Engineer: The target is a bacterial ankyrin repeat domain-containing protein: MEKRREKWFLAVASNDLETIDAMLEKGFNANTQDSEGESALKKVAKKLYDSILDLDWEREDRLKEIAATLVIHGARQEDLGHKGGEACDIIHAITLHIIKTAALKGKLGPINELIANGQIWFREENPGAKEQFLTAVRHKDILGIEKMFEYELIGFPPTQ

The starting minibinder, our first reference, is: VKRRTPTKSNSGGPSIDTRITARIAERAVADLEQRVANGEVLSERDQRRLRGGQEFIAEYRRLQ

Here is the predicted structure of the unmutated complex.
Amino acid sequence: MEKRREKWFLAVASNDLETIDAMLEKGFNANTQDSEGESALKKVAKKLYDSILDLDWEREDRLKEIAATLVIHGARQEDLGHKGGEACDIIHAITLHIIKTAALKGKLGPINELIANGQIWFREENPGAKEQFLTAVRHKDILGIEKMFEYELIGFPPTQ
Amino acid sequence: VKRRTPTKSNSGGPSIDTRITARIAERAVADLEQRVANGEVLSERDQRRLRGGQEFIAEYRRLQ
């Protein structure tokens, strides 16, 4: 157990998507915490923020993929708190990537969880937006999903 | 080293990914500018982040 936990956090530290994905596919617990109580998802979100500030698109894309892989395998999104939990822009970036990845893989479970947690905002003035979104997901219509956000037919919850 | 620049969507405006990055960059640049205004001497990394963020935001605004 301790050697597998060490391997896991070494892979997280080095952004080793291949090792992370392989361990998750073998049933490794995505919510495993290090000695300081931090999960892999929290570590990845912190690094993603730094990568965005550095405008390092390759590292950013890698970290988004790792974050989506973690969530699809059951990483608890509550760990995505961003510096006091007041700004949610990193959560929005991760959420967008989770939506695209889950749609392409045909996995509605993660999408339904985002909806249940209120991470996708369906405004009352746009009745049917939820069904339009889910239809786009089922058809793997990534451009349509992006257009729904861009035209504000759906959104992210307001940041506080 | 290649850095991220704003991208357009198929609809012609900034992509949703670019809009999210722009919000993060704008907040970070505002913080860094305030710290300089308060007399702080930024580290080399923070100086690069300030310059890169300002350039990204300027390009982003040209897409609009």
């Amino acid at each position: 157990m301790e050697k597998r936990r060490e391997k896991w956090f070494l892979a997280v530290a080095s952004n080793d998507l291949e090792t992370i994905d392989a361990m998750l596919e073998k049933g490794f617990n995505a919510n495993t915490q290090d000695s300081e109580g931090e999960s892999a998802l929290k570590k990845v979100a912190k690094k993603l923020y730094d990568s965005i500030l550095d405008l390092d698109w390759e590292r950013e894309d890698r970290l988004k993929e790792i974050a989506a892989t973690l969530v699809i395998h059951g990483a608890r999104q509550e760990d995505l708190g961003h510096k006091g939990g007041e700004a949610c822009d990193i959560i929005h970036a991760i959420t967008l990537h989770i939506i695209k990845t889950a749609a392409l893989k045909g996995k509605l479970g993660p999408i339904n969880e985002l909806i249940a947690n209120g991470q996708i905002w369906f405004r009352e003035e746009n009745p049917g937006a939820k069904e339009q979104f889910l239809t786009a997901v089922r058809h793997k219509d990534i451009l349509g999903i992006e257009k729904m956000f861009e035209y504000e037919l759906i959104g992210f919850p307001p940041t506080q | 080293v290649k850095r991220r620049t704003p991208t357009k969507s198929n609809s012609g405006g900034p992509s949703i990914d670019t809009r999210i990055t722009a919000r993060i960059a704008e907040r970070a640049v505002a913080d860094l500018e305030q710290r300089v205004a308060n007399g702080e001497v930024l580290s080399e990394r923070d100086q690069r982040r300030l310059r890169g963020g300002q350039e990204f935001i300027a390009e982003y605004r040209r897409l609009q």

Analyst: All structures and outcomes here are computed predictions, untested by experiment.

Engineer: Is the first step, S15T with T18S, enhancing, neutral or detrimental for affinity?

Analyst: Neutral, by prediction, so the reference stays. Binder loop position 15 only grazes target Glu150 as serine or threonine, and position 18 in helix 1 makes no steady contact either way.

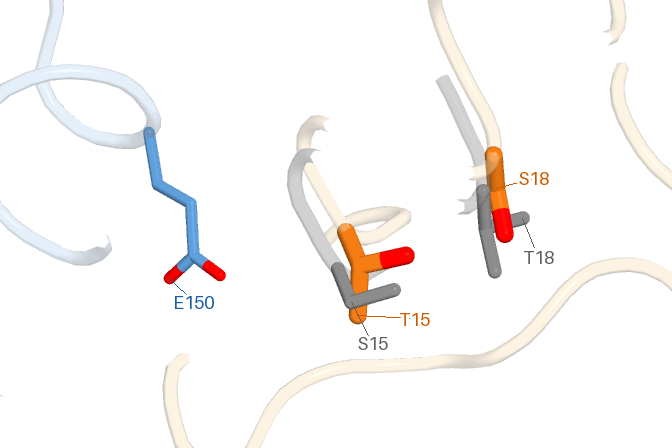
S15T and T18S near target Glu150, with old side chains gray, new ones orange and target residues blue. Throughout, dashed lines are the polar contacts of just the one model drawn; the discussion ignores those that don't recur across predictions.

Engineer: Is S9D with R27F a downgrade from the reference?

Analyst: Yes, a predicted downgrade. In the binder's loop, Ser9 hydrogen-bonds to target Glu150, whereas aspartate puts like charges together. In helix 1, Phe27 rests on target Gly85 but cannot replace Arg27's salt bridge to target Asp89. Either edit may suit this acidic surface poorly.

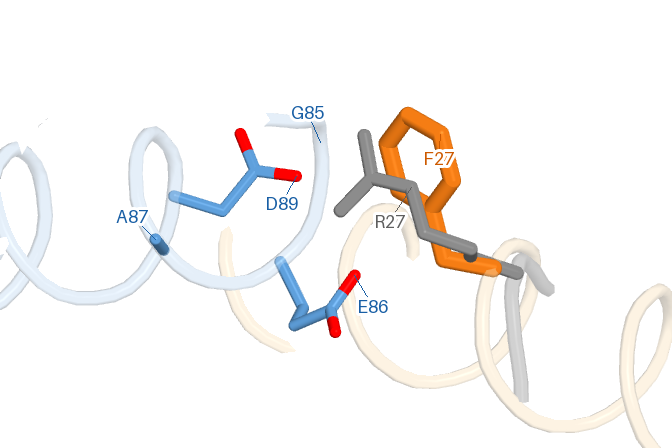
R27F with target Gly85, Glu86, Ala87 and Asp89.

Engineer: Does I16T with G52N lose or gain affinity?

Analyst: Neither, in the model, and the reference stands. In binder helix 1, Ile16 packs against target Leu96, Glu146, Phe149 and Glu150; threonine settles on Leu96 and Phe156, losing a backbone hydrogen bond to Glu150. Binder position 52, in helix 2, skims target Leu55 before and after.

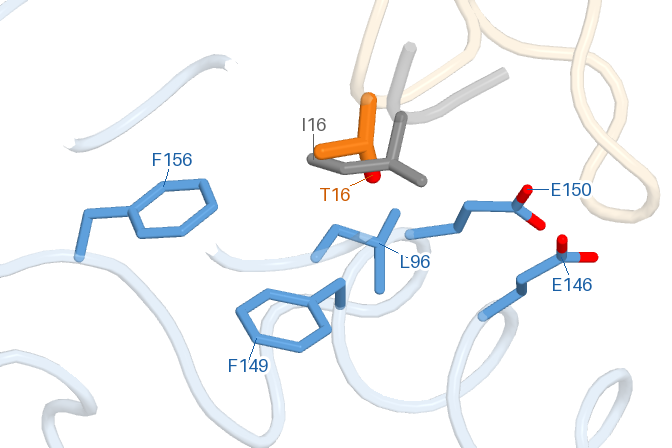
I16T with target Leu96, Glu146, Phe149, Glu150 and Phe156.

Engineer: Is binding preserved with R4Y and R51E?

Analyst: No, it's predicted to be reduced. Binder loop residue Arg4 forms a backbone hydrogen bond with target Leu55 and a salt bridge with target Glu60. Tyrosine loses both, though it still lies against target Leu55 and Trp57. That may be the cost, since binder position 51 in helix 2 has no steady contact.

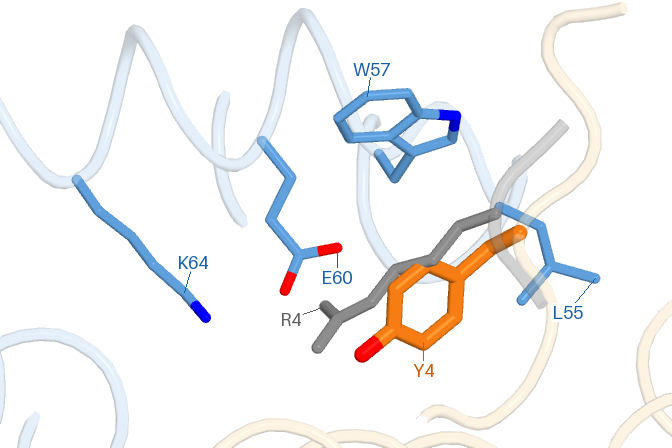
R4Y with target Leu55, Trp57, Glu60 and Lys64.

Engineer: Tell me whether T21F with R23Y affects binding.

Analyst: It seems to: predicted binding weakens sharply. Both are in binder helix 1. Phe21 packs on target Ile52, which threonine only brushes, but Tyr23 gives up Arg23's salt bridge to target Asp89 and hydrogen bond to target His92. The pose also shifts, so added bulk and lost charge are both suspects.

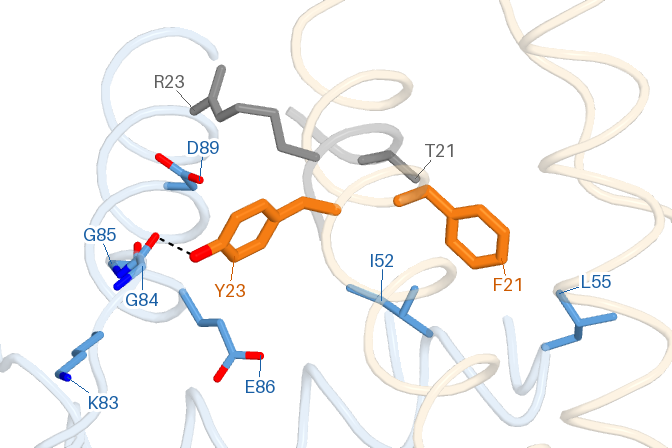
R23Y and T21F with target Ile52, Leu55, Glu86 and Asp89.

Engineer: How would you classify R3Q with I24L?

Analyst: Strongly detrimental, as modelled. In the reference, binder loop residue Arg3 leans on target Leu55, and Ile24 in helix 1 nestles against target Tyr49, Ile52 and Asp89. The variant has no reliable placement, leaving no new contacts to interpret.

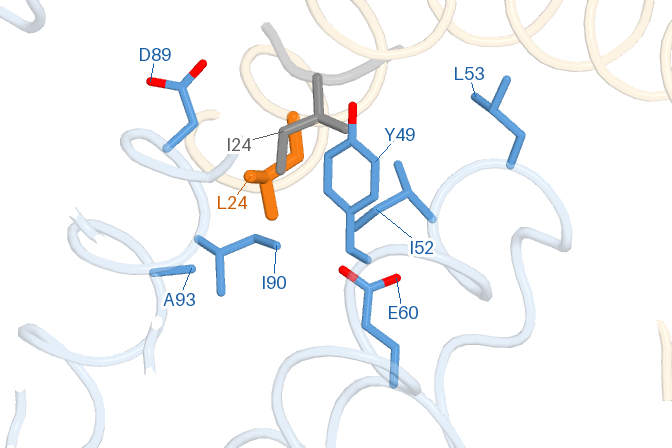
I24L with target Tyr49, Ile52, Asp89 and their neighbours.

Engineer: Should N10D with R49K count as a downgrade?

Analyst: Yes, a large predicted one. Arg49 in binder helix 2 bridges target Asp50 and Asp54, while lysine keeps only the Asp54 bridge. Arginine's broad charged head may be better at spanning two acids. However, binder Arg4 also lets go of target Leu55, and N10D, though at a barely contacting loop position, could contribute.

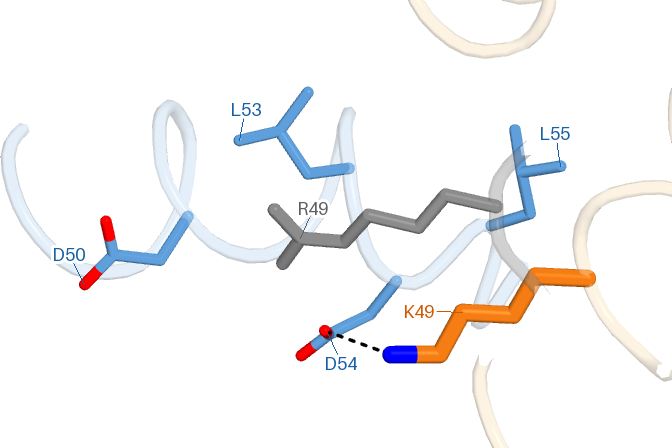
R49K with target Asp50, Leu53, Asp54 and Leu55.

Engineer: Does R23A with R49F gain or lose affinity?

Analyst: It's expected to lose a great deal, and the model cannot place it confidently. Neither new side chain can form salt bridges, so binder helix 1 presumably loses a link to target Asp89, and helix 2 its links to target Asp50 and Asp54.

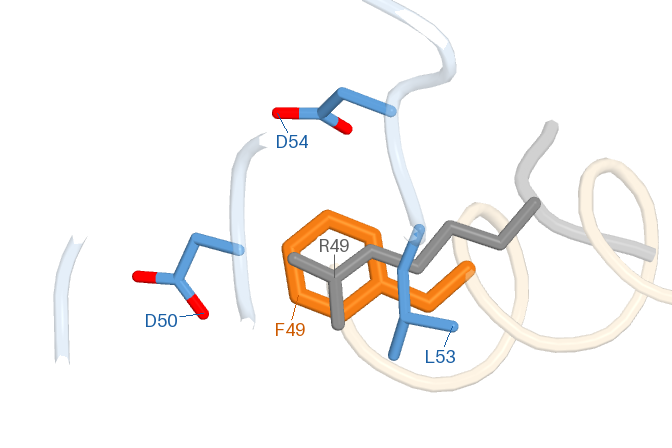
R49F with target Asp50, Leu53 and Asp54.

Engineer: Does binding hold up with I24L and A28S?

Analyst: No, the prediction has it reduced. In binder helix 1, Leu24 keeps target Ile52 and Asp89 but trades Tyr49 for Glu86, while Ser28 packs on target Leu53, which alanine only grazes. Both variants with Leu24 fare worse, hinting that isoleucine's branching fits better, though neither isolates it.

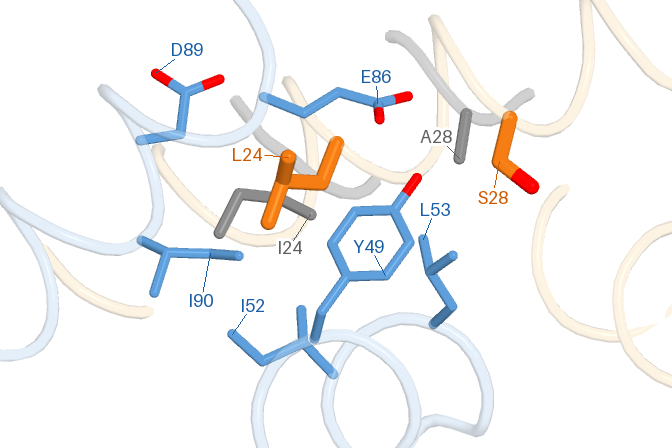
I24L and A28S with target Tyr49, Ile52, Leu53, Glu86 and Asp89.

Engineer: Does R49E with F56L affect binding?

Analyst: Apparently so: modelled binding is far weaker, with no dependable pose. Both sit in binder helix 2. Glutamate would probably repel target Asp50 and Asp54, which Arg49 attracts, and leucine replaces the ring that covers target Leu55.

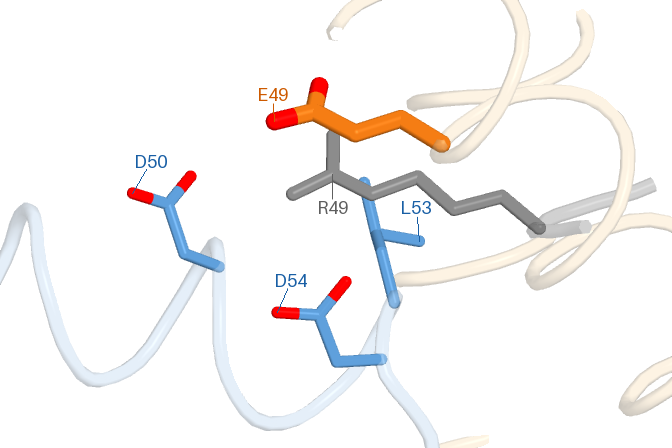
R49E with target Asp50, Leu53 and Asp54.

Engineer: Is R4F with D17E enhancing, neutral or detrimental?

Analyst: Very detrimental, by prediction. Like tyrosine, binder Phe4 keeps target Leu55 and Trp57 but loses the backbone bond and the Glu60 bridge. In binder helix 1, Asp17 pairs with target Lys64 and Lys100; the longer glutamate keeps only Lys100 and touches target Leu96. The two losses may add up.

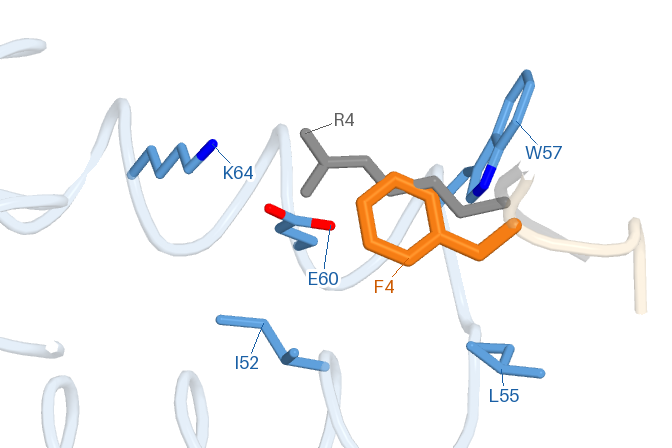
R4F with target Ile52, Leu55, Trp57, Glu60 and Lys64.

Engineer: Is I16F with E26A a downgrade?

Analyst: No, a predicted upgrade, and it becomes the reference. Binder Phe16 keeps target Leu96 and Phe149 and exchanges Glu146 and Glu150 for Phe156. An aromatic ring plausibly suits this hydrophobic cluster, even as binder Asp17 loses target Lys100. Position 26, also in binder helix 1, makes no steady contact, but E26A could still contribute.

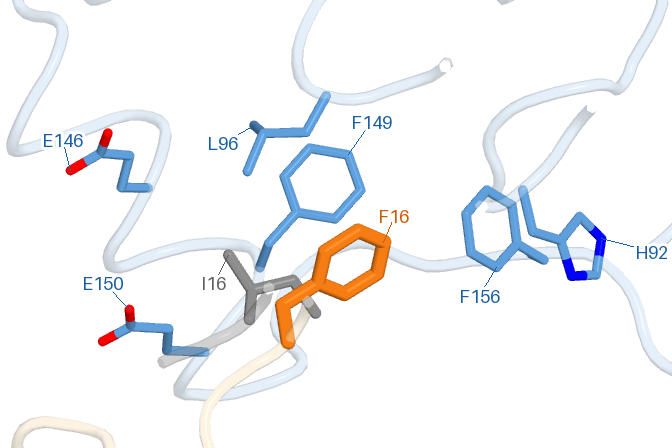
I16F with target Leu96, Phe149, Phe156 and their neighbours.

Engineer: Does R19Q with R35Q lose or gain against that reference?

Analyst: It loses predicted affinity. In binder helix 1, Arg19 only skims target Phe149, Glu150 and Glu152, and neither Gln19 nor position 35 makes steady contact. Those contacts explain little, but binder Arg27 loses its bridge to target Asp89, and shedding positive charge may lessen attraction to this acidic face.

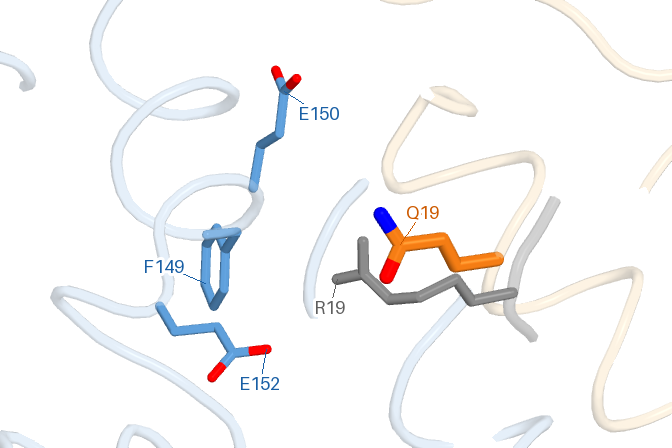
R19Q with target Phe149, Glu150 and Glu152.

Engineer: Is binding preserved with K2E and F56L?

Analyst: No, it falls steeply in the model. Binder loop residue Lys2 brushes target Leu55 and Trp57, while glutamate has no lasting contact. Binder Leu56 keeps target Leu55 and adds Ile52, but the pose moves and binder Arg4 loses its backbone bond. The charge reversal or the smaller side chain could be responsible.

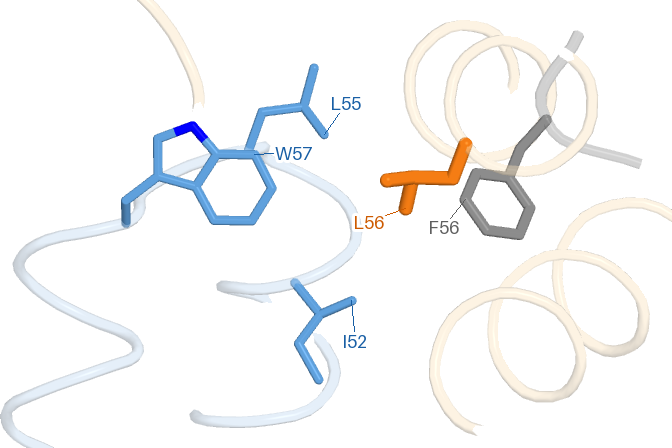
F56L with target Ile52, Leu55 and Trp57.

Engineer: Tell me whether S11R with R27Q changes binding.

Analyst: It seems to: predicted binding weakens greatly. Binder loop position 11 packs on target Tyr151 either way, whereas neutral Gln27 loses the salt bridge to target Asp89. That loss is the likelier cause, echoing the step with R27F.

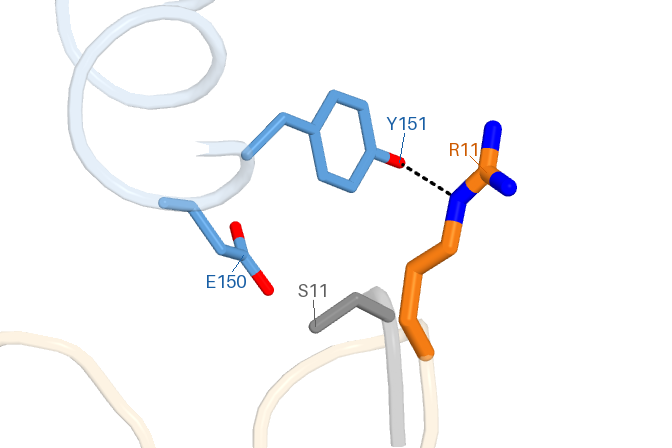
S11R with target Glu150 and Tyr151.

Engineer: How do you classify A25V with G52N?

Analyst: Enhancing, as predicted, so both edits join the reference. In binder helix 1, Val25 lightly touches target Ile52 and Leu55, where alanine has no steady contact, and Ala28 now packs on target Leu53. Binder Asn52 still only skims Leu55. Snugger hydrophobic packing may help, though neither edit appears alone.

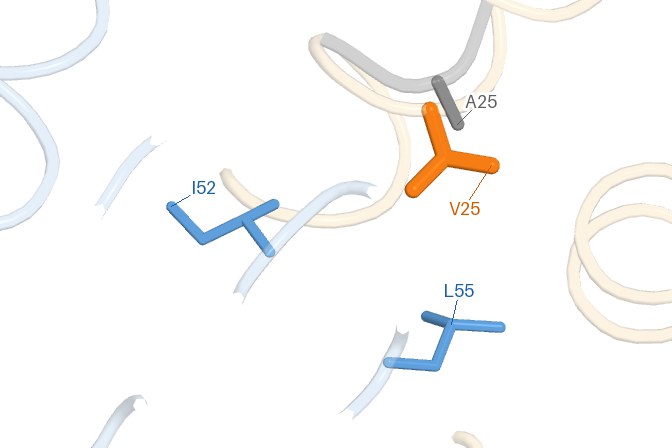
A25V with target Ile52 and Leu55.

Engineer: Is R4L with R19K a downgrade?

Analyst: No, essentially a lateral move in the predictions, so the reference stays. Binder Leu4 loses all of Arg4's steady contacts, and Lys19 loses the hydrogen bond Arg19 now makes to target Phe149's backbone. Binder Arg3, Thr21 and Phe56 gain packing on target Trp57, perhaps compensating. Arg4 therefore seems dispensable in this setting.

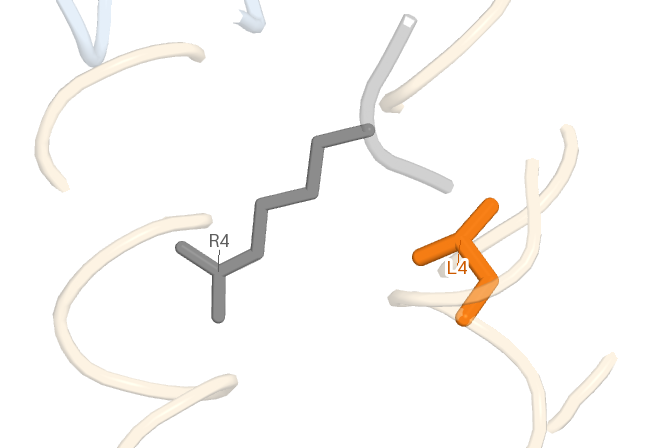
R4L, with the old binder laid onto the new pose and no target residue close enough to draw.

Engineer: Which design is best overall?

Analyst: The one carrying I16F, A25V, E26A and G52N, predicted to bind better than the start through a confidently modelled interface: VKRRTPTKSNSGGPSFDTRITARIVARAVADLEQRVANGEVLSERDQRRLRNGQEFIAEYRRLQ

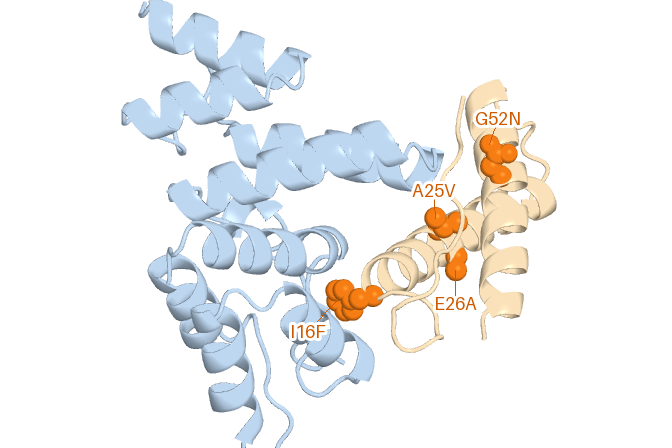
The final complex, with the target pale blue, the binder pale orange and side chains that differ from the start as orange spheres.

Engineer: What does this target want from a binder?

Analyst: The predictions favor positive charge against its acids and close packing on its hydrophobic patches, though paired edits make each assignment an inference. Binder Arg23 and Arg27 hold target Asp89, and binder Arg49 spans target Asp50 and Asp54. For packing, they favor binder Phe16 against target Leu96, Phe149 and Phe156, and binder Ile24, Val25 and Phe56 along the target's Tyr49 to Leu55 stretch. Binder Asp17 complements target Lys64.

They disfavor replacing those three arginines, even with lysine at 49, and placing acids beside target acids. Variants with leucine at binder position 24 or 56, or an aromatic at 4, also fare worse in the model.